Student: A phenylalanine on one strand of this target, an SCP2 domain-containing protein from Chloroflexota, meets our nanobody with both its ring and its backbone.

The target sequence is: MVTVTERAAQLLKEIQEGQEESAGKVVRLVSRGDRFEFAFDERREDDQVIQSGDTDVLLVGTDVSELLGDATIDSQDTPTGPRFTLSTQGESPA

The starting nanobody is: DVQLVESGGGLVQPGGSLRLSCAASESISKFRFMAWYRQGPGEQRELVAVILTSGFPIYADSVKGRFTISRDNAKNMVYLLMSNLRPEDTAVYYCNRNRGDPWGQGTQVTVSS

The two are predicted to dock like this:
């Protein structure tokens, strides 16, 4: 299961709300060979959809969710600005 | 108002490359993110890529692996390196920072043999 911290969810929401021409598009977590990245994409029926308030902020496809297992998306302030981080912590308690 | 000026467009053959530039009238280090959009003939303007002040990029799925967004905060520049271009990439490309900001004139990219 992929989770998103409140800090990361707020950053994703700001990105989503800052886009005039992105109706129906949301950040998707994608697998790219040996790494994971973000892409803007349309929602699909079987996506895990993570929300902040009433705003969809992250889409996770079934294949990526199964590949990652328990994973957390966070954001980190750096001297040059915020970045997203992905961490896996093995199995989490339900 | 911040002014953003797009440049670097042109006519290119399929498989070719172009680098678009976005010059800002103010320090872009103040903006949490900057974006490239494009609008093809008869189409709605669509988001192409976003880059955070940290340099963290997010791309539209249709351009991942082919386009690279980057920023140079010291020069107040944002770039879009486009490679392996296809006819469907033909569009006017715009940079912008926030919803509600006025759009510039954009820069035309035409991919045709």
């Amino acid at each position: 299961m992929v989770t998103v911290t409140e800090r990361a969810a707020q950053l994703l929401k700001e990105i989503q709300e800052g886009q005039e021409e992105s109706a129906g598009k949301v950040v998707r977590l994608v697998s790219r060979g040996d790494r994971f990245e973000f892409a803007f994409d349309e929602r699909r029926e079987d996506d895990q959809v993570i929300q902040s308030g009433d705003t969809d902020v992250l889409l996770v496809g079934t294949d990526v969710s199964e590949l990652l297992g328990d994973a957390t998306i966070d954001s980190q302030d750096t001297p040059t600005g915020p970045r997203f981080t992905l961490s896996t912590q093995g199995e989490s308690p339900a | 108002d911040v002014q953003l000026v797009e440049s670097g467009g042109g006519l290119v053959q399929p498989g070719g490359s172009l680098r678009l530039s976005c010059a800002a009238s103010e320090s872009i280090s103040k903006f949490r993110f900057m974006a490239w959009y494009r609008q093809g003939p008869g189409e709605q303007r669509e988001l192409v890529a976003v880059i955070l002040t940290s340099g963290f990029p997010i791309y539209a799925d249709s351009v991942k692996g082919r386009f690279t967004i980057s920023r140079d905060n010291a020069k107040n520049m944002v770039y879009l390196l486009m490679s392996n271009l296809r006819p469907e990439d033909t569009a006017v490309y715009y940079c912008n920072r926030n919803r509600g900001d006025p759009w510039g004139q954009g820069t035309q990219v035409t991919v045709s043999s």

Tutor: That is the target's Phe40, with numbering running sequentially along each chain. The binder's Leu47, Val50 and Ile58 gather around it. All structures and outcomes here come from computed models of the interface, not from measurements. Each trial is compared with the reference, the best design so far.

Student: The opening trial makes F33R, S54G and R99S in the binder. What do those residues touch?

Tutor: Phe33 in CDR1 lies against target Glu14 and Ile15, Ser54 in CDR2 hydrogen-bonds to the target's Thr80 to Arg83 stretch, and Arg99 in CDR3 meets target Gly18 and Glu20. The modelled interface deteriorates sharply, with no reliable pose. Three contact sites change together, so no single mutation can be blamed.

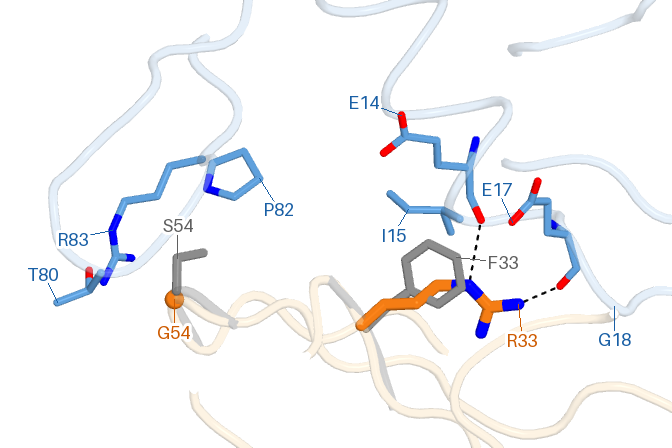
F33R and S54G near target Glu14, Ile15, Thr80 and Arg83, with old side chains gray, new ones orange and target residues blue. Each close-up shows one of several predicted models, with close polar atoms joined by dashes; the text counts only contacts that most of the models share.

Student: What about Y59N in CDR2?

Tutor: Tyr59 makes a backbone hydrogen bond with target Phe40. Predicted binding is improved, and this becomes the reference. Asn59 keeps the bond, and binder Phe33 gains contact with target Gly18. The ring seems dispensable, though the contacts don't clearly explain the gain.

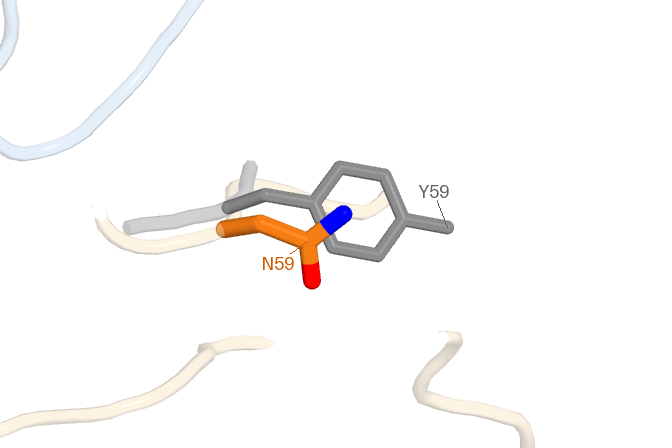
Y59N, with no target residue close enough to be drawn.

Student: And F56R with R99N?

Tutor: Phe56 in CDR2 nestles against target Phe38 and Phe84, while Arg99 contacts target Gly18 through Glu20. This is a far poorer predicted binder. The pose shifts, with Arg56 forming a salt bridge to target Glu14 and Asn99 reaching target Phe40. The new charge pair apparently cannot replace the lost aromatic packing and hydrogen bonds.

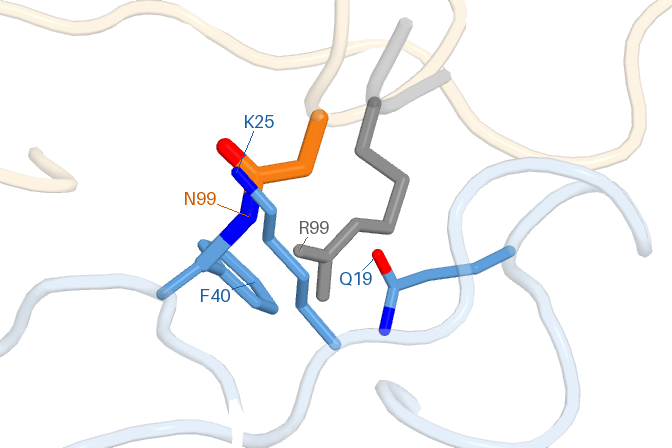
R99N near target Gln19, Lys25 and Phe40, with the old binder overlaid on the new pose.

Student: How do S54P and R99P fare?

Tutor: Ser54 hydrogen-bonds to the backbone of target Thr80 and Pro82, and Arg99 to that of Gly18 and Gln19. The pair is computed to be strongly unfavorable. In a shifted pose, Pro54 only grazes target Thr80, and Pro99 rests on target Glu17 and Gly18. Proline stiffens the chain and has no backbone NH, which may explain the missing bonds.

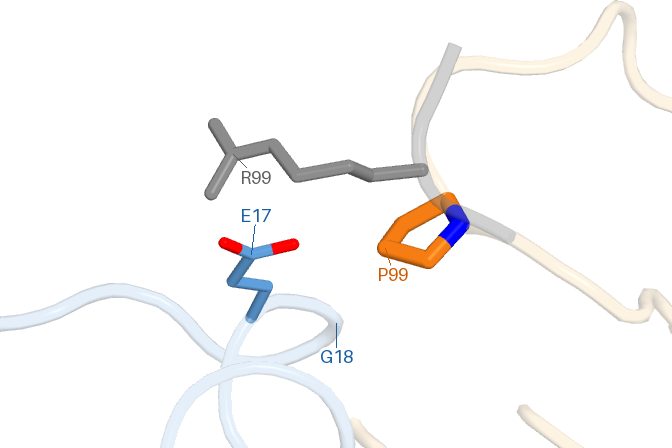
R99P beside target Glu17 and Gly18, with the old binder overlaid on the new pose.

Student: What happens with N59P and G100K?

Tutor: Asn59 holds the backbone bond to target Phe40, and the backbone of Gly100 in CDR3 bonds to target Glu20. The modelled interface improves, so both are carried forward. Pro59 retains its bond, presumably through its carbonyl, while Lys100 has no lasting target contact. Binder Phe33 now reaches target Leu11, and framework Gln44 bonds to target Ser22, although other contacts go. Proline may steady CDR2, but neither mutation is isolated.

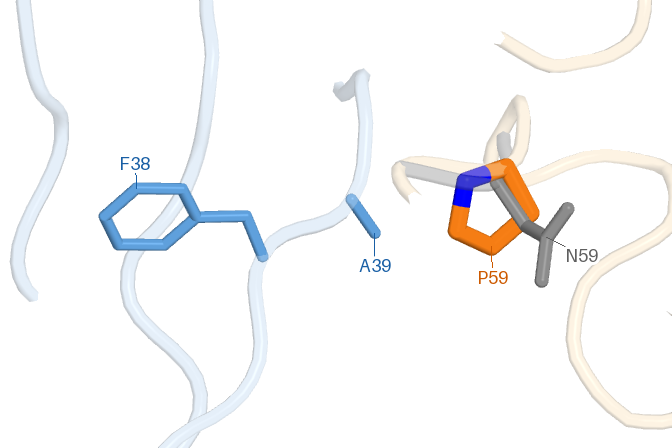
N59P beside target Phe38 and Ala39.

Student: What does P57E do?

Tutor: Pro57 in CDR2 only brushes target Phe38. The mutation is predicted to be deleterious. Glu57 touches just as lightly, so contacts don't explain it. Lost rigidity, or added negative charge near an acidic target, might.

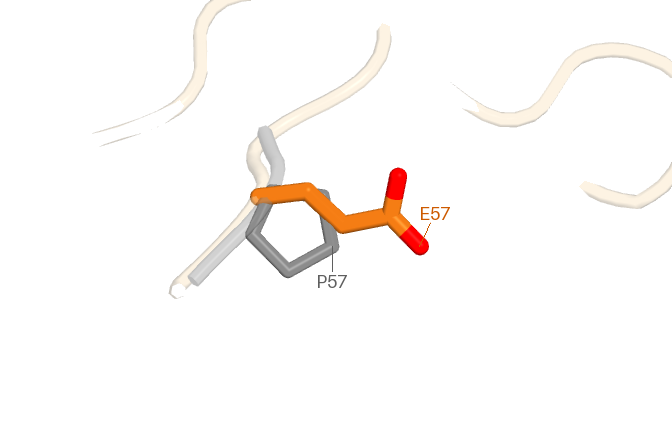
P57E, with no target residue near enough to be drawn.

Student: And R32K in CDR1?

Tutor: Arg32 forms a salt bridge with target Glu14. Predicted binding is essentially unchanged, and the reference stays. Lys32 keeps the bridge and also touches target Pro82, suggesting that either positive side chain serves.

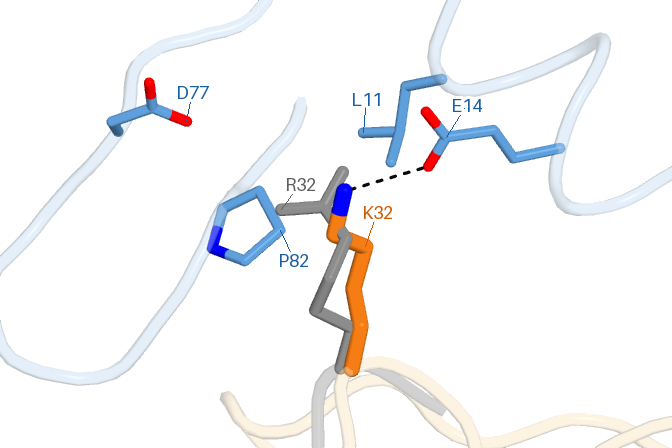
R32K among target Leu11, Glu14, Asp77 and Pro82.

Student: What about T53S with I58W, both in CDR2?

Tutor: Thr53 leans on target Thr80, and Ile58 fits among target Ile15, Phe38, Ala39 and Phe40. Predicted binding is greatly reduced, and no trustworthy pose emerges. Tryptophan may be too large for that hydrophobic space, though the threonine's lost methyl could contribute.

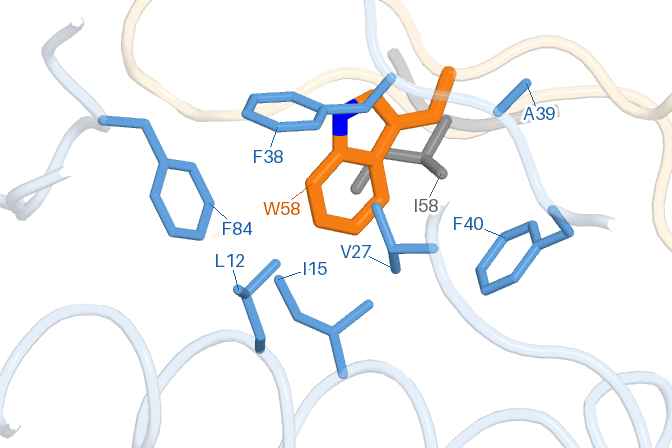
I58W among target Ile15, Val27, Phe38, Ala39 and Phe40.

Student: How about S54T, N98L and R99H?

Tutor: In this reference, Ser54 touches target Arg83. Asn98 in CDR3 bonds to the backbone of target Glu14 and touches Gly18, while Arg99 contacts target Gly18 through Glu20. The result is a better predicted binder and the new reference. Thr54 meets target Gly81 and bonds to the Pro82 backbone, Leu98 covers target Ile15 and Gly18, and His99 hydrogen-bonds to target Glu20. That glutamate also gains a salt bridge from framework Arg45. Leucine plausibly suits the helix's nonpolar face, but the credit belongs to the set.

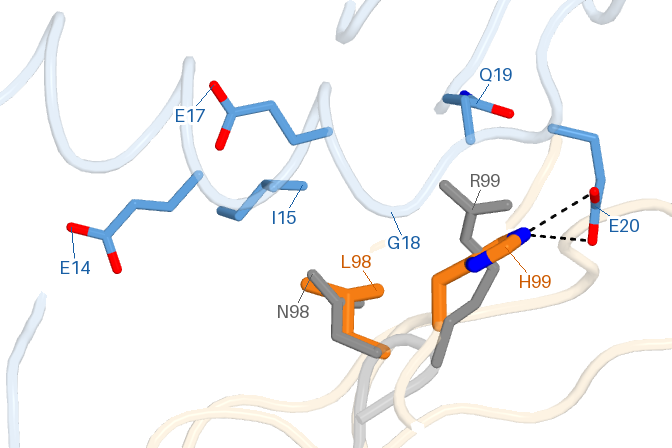
N98L and R99H along target Ile15, Gly18, Gln19 and Glu20.

Student: Then P59Y, L98G and H99R?

Tutor: Pro59 bonds to target Phe40, Leu98 covers target Ile15 and Gly18, and His99 bonds to target Glu20. The combination is predicted to be highly deleterious. Tyr59 keeps the backbone bond, but Gly98 hardly reaches the helix, Arg99 moves to target Glu17, and binder Arg45 loses its salt bridge. Stripping away the leucine's packing is one likely cause.

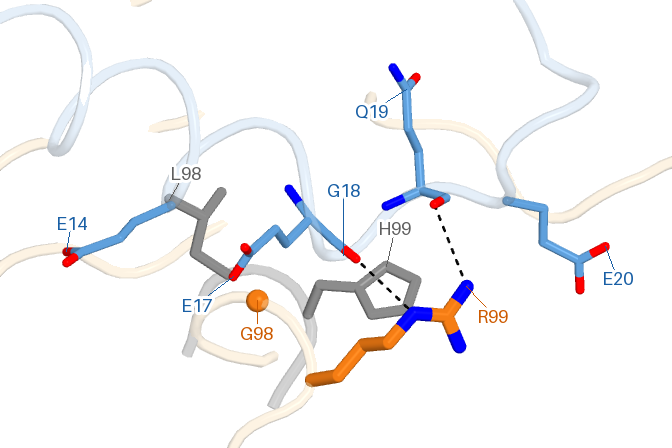
L98G and H99R near target Glu14, Glu17, Gly18 and Glu20, with the old binder overlaid on the new pose.

Student: What do F33V and F56W do?

Tutor: Phe33 spans target Leu11, Glu14 and Ile15, and Phe56 sits against target Phe38 and Phe84. The modelled interface deteriorates greatly. Val33 scarcely reaches target Ile15, while Trp56 keeps both aromatic neighbors and adds target Arg83. Valine looks too short, though tryptophan's bulk may also matter.

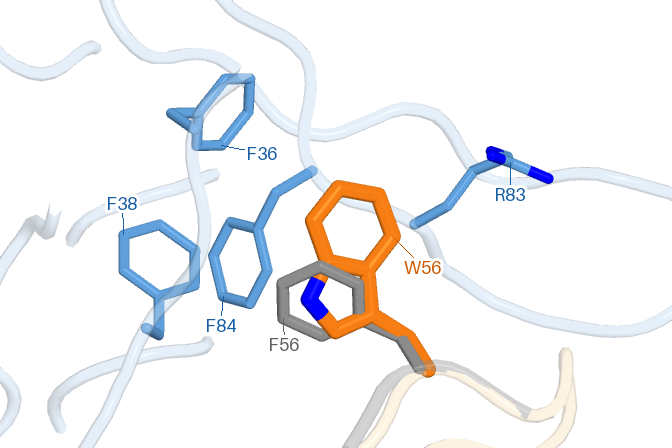
F56W beside target Phe36, Phe38, Arg83 and Phe84.

Student: And V50R, F56Y and L98V?

Tutor: All three old residues cover nonpolar target surface: Val50 in CDR2 on Phe40, Phe56 on Phe38 and Phe84, and Leu98 on Ile15 and Gly18. This variant is a much poorer predicted binder, without a dependable pose. Burying arginine's charge beside target Phe40 could be costly, but so could the added hydroxyl or shortened side chain.

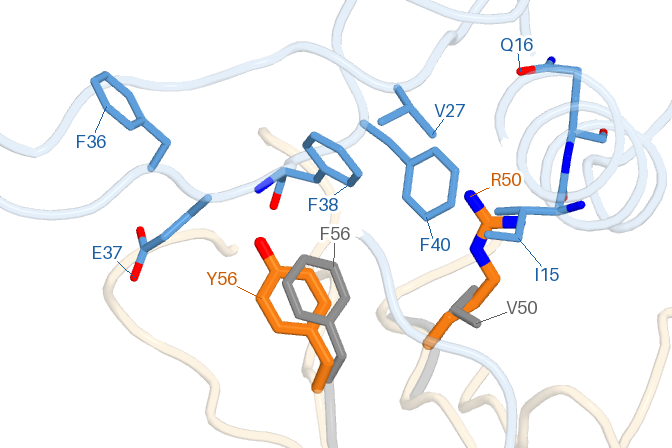
V50R and F56Y near target Ile15, Phe38 and Phe40, with the variant overlaid on the earlier pose.

Student: What about T54S alone?

Tutor: Thr54 touches target Gly81 and bonds to the Pro82 backbone. The mutation is predicted to be neutral, so threonine stays. Ser54 only skims that region, and binder Gln44 loses its bond to target Ser22. This suggests that the earlier three-mutation gain owed more to CDR3.

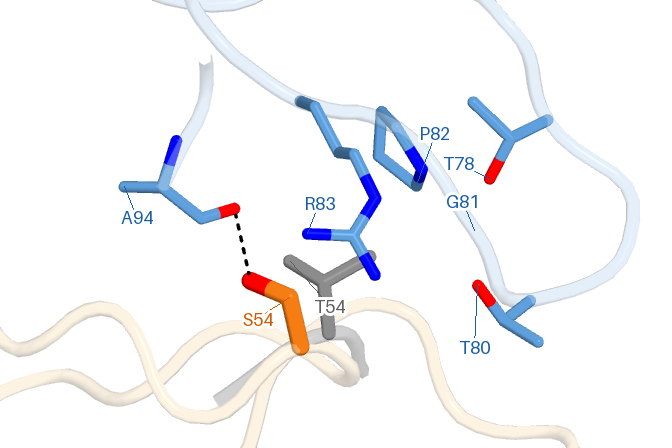
T54S near target Thr80, Gly81, Pro82 and Arg83.

Student: And F56E?

Tutor: Phe56 lies against target Phe38 and Phe84. The mutation is computed to be unfavorable. Glu56 keeps contact with Phe84 but loses Phe38, and a carboxylate probably suits this aromatic patch poorly.

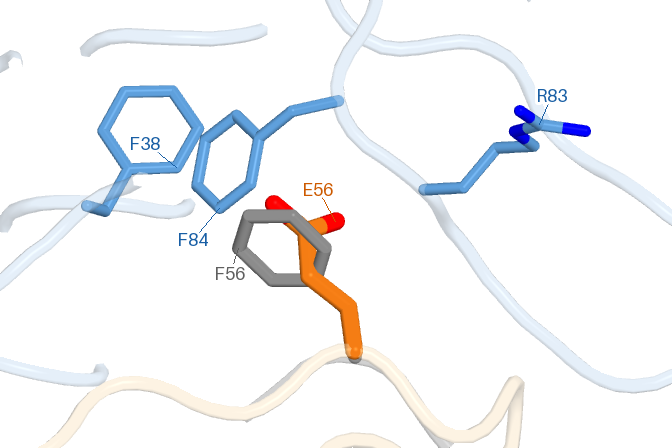
F56E beside target Phe38, Arg83 and Phe84.

Student: How do L52R, T54Y and I58L fare in CDR2?

Tutor: Leu52 rests on target Phe84, Thr54 meets target Gly81 and Pro82, and Ile58 fills the space between target Ile15 and Phe40. Predicted binding is sharply reduced, and the pose is uncertain. Charge at a hydrophobic contact, bulk against the target's loop or altered branching could each be responsible.

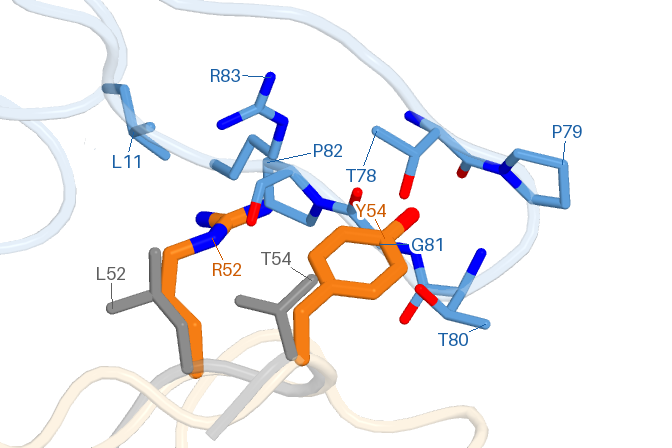
L52R and T54Y near target Leu11 and Thr78 through Arg83, with the variant overlaid on the earlier pose.

Student: And L52P, P57R and P59F?

Tutor: Leu52 contacts target Phe84, Pro57 brushes target Phe38, and Pro59 bonds to target Phe40. Together they are computed to be very unfavorable, with no credible pose. Adding one proline and removing two may reshape CDR2.

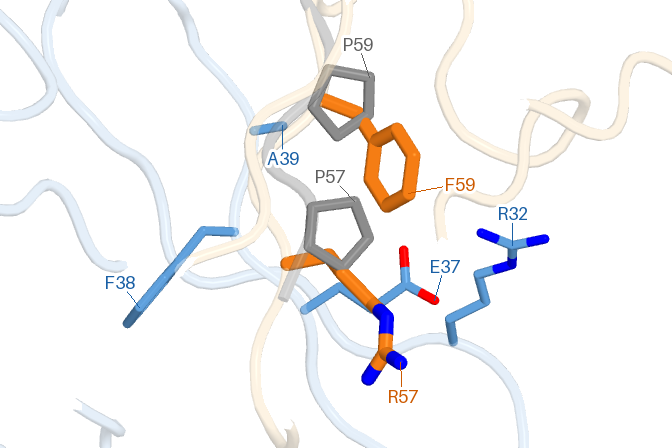
P57R and P59F near target Glu37, Phe38 and Ala39.

Student: Which design is best overall?

Tutor: The one carrying S54T, Y59P, N98L, R99H and G100K, a far better predicted binder than the start, with a confidently modelled interface.

Its sequence is: DVQLVESGGGLVQPGGSLRLSCAASESISKFRFMAWYRQGPGEQRELVAVILTTGFPIPADSVKGRFTISRDNAKNMVYLLMSNLRPEDTAVYYCNRLHKDPWGQGTQVTVSS

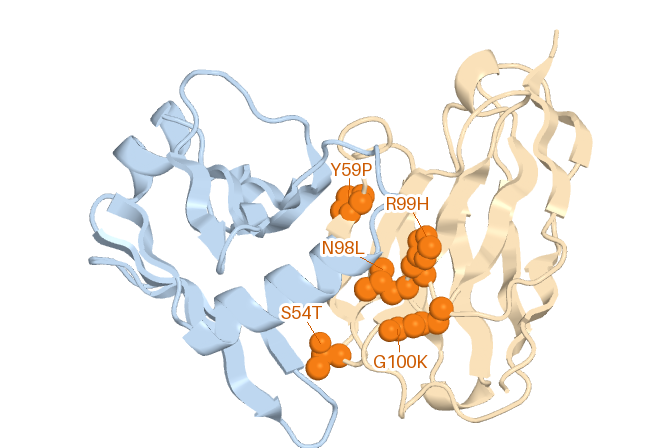
The final complex, with the target pale blue, the binder pale orange and side chains that differ from the start as orange spheres.

Student: So what does this target want from a binder?

Tutor: The predictions favor a hydrophobic center, with binder Leu47, Val50 and Ile58 around target Phe40, Phe56 against target Phe38 and Phe84, and Leu52 beside Phe84. Binder Phe33 and Leu98 cover the target's helix around Ile15. At binder position 59, they favor a compact residue that keeps the backbone bond to target Phe40.

Around the rim, they favor partners for the target's glutamates: binder Arg32 or Lys32 for Glu14, His99 and Arg45 for Glu20, and Lys64 for Glu37. Serine or threonine suits binder position 54.

They disfavor glutamate at binder positions 56 and 57. Less certainly, since those mutations came in groups, they argue against arginine in the hydrophobic center, bulky rings at binder positions 54 and 58, and smaller side chains at 33 and 98.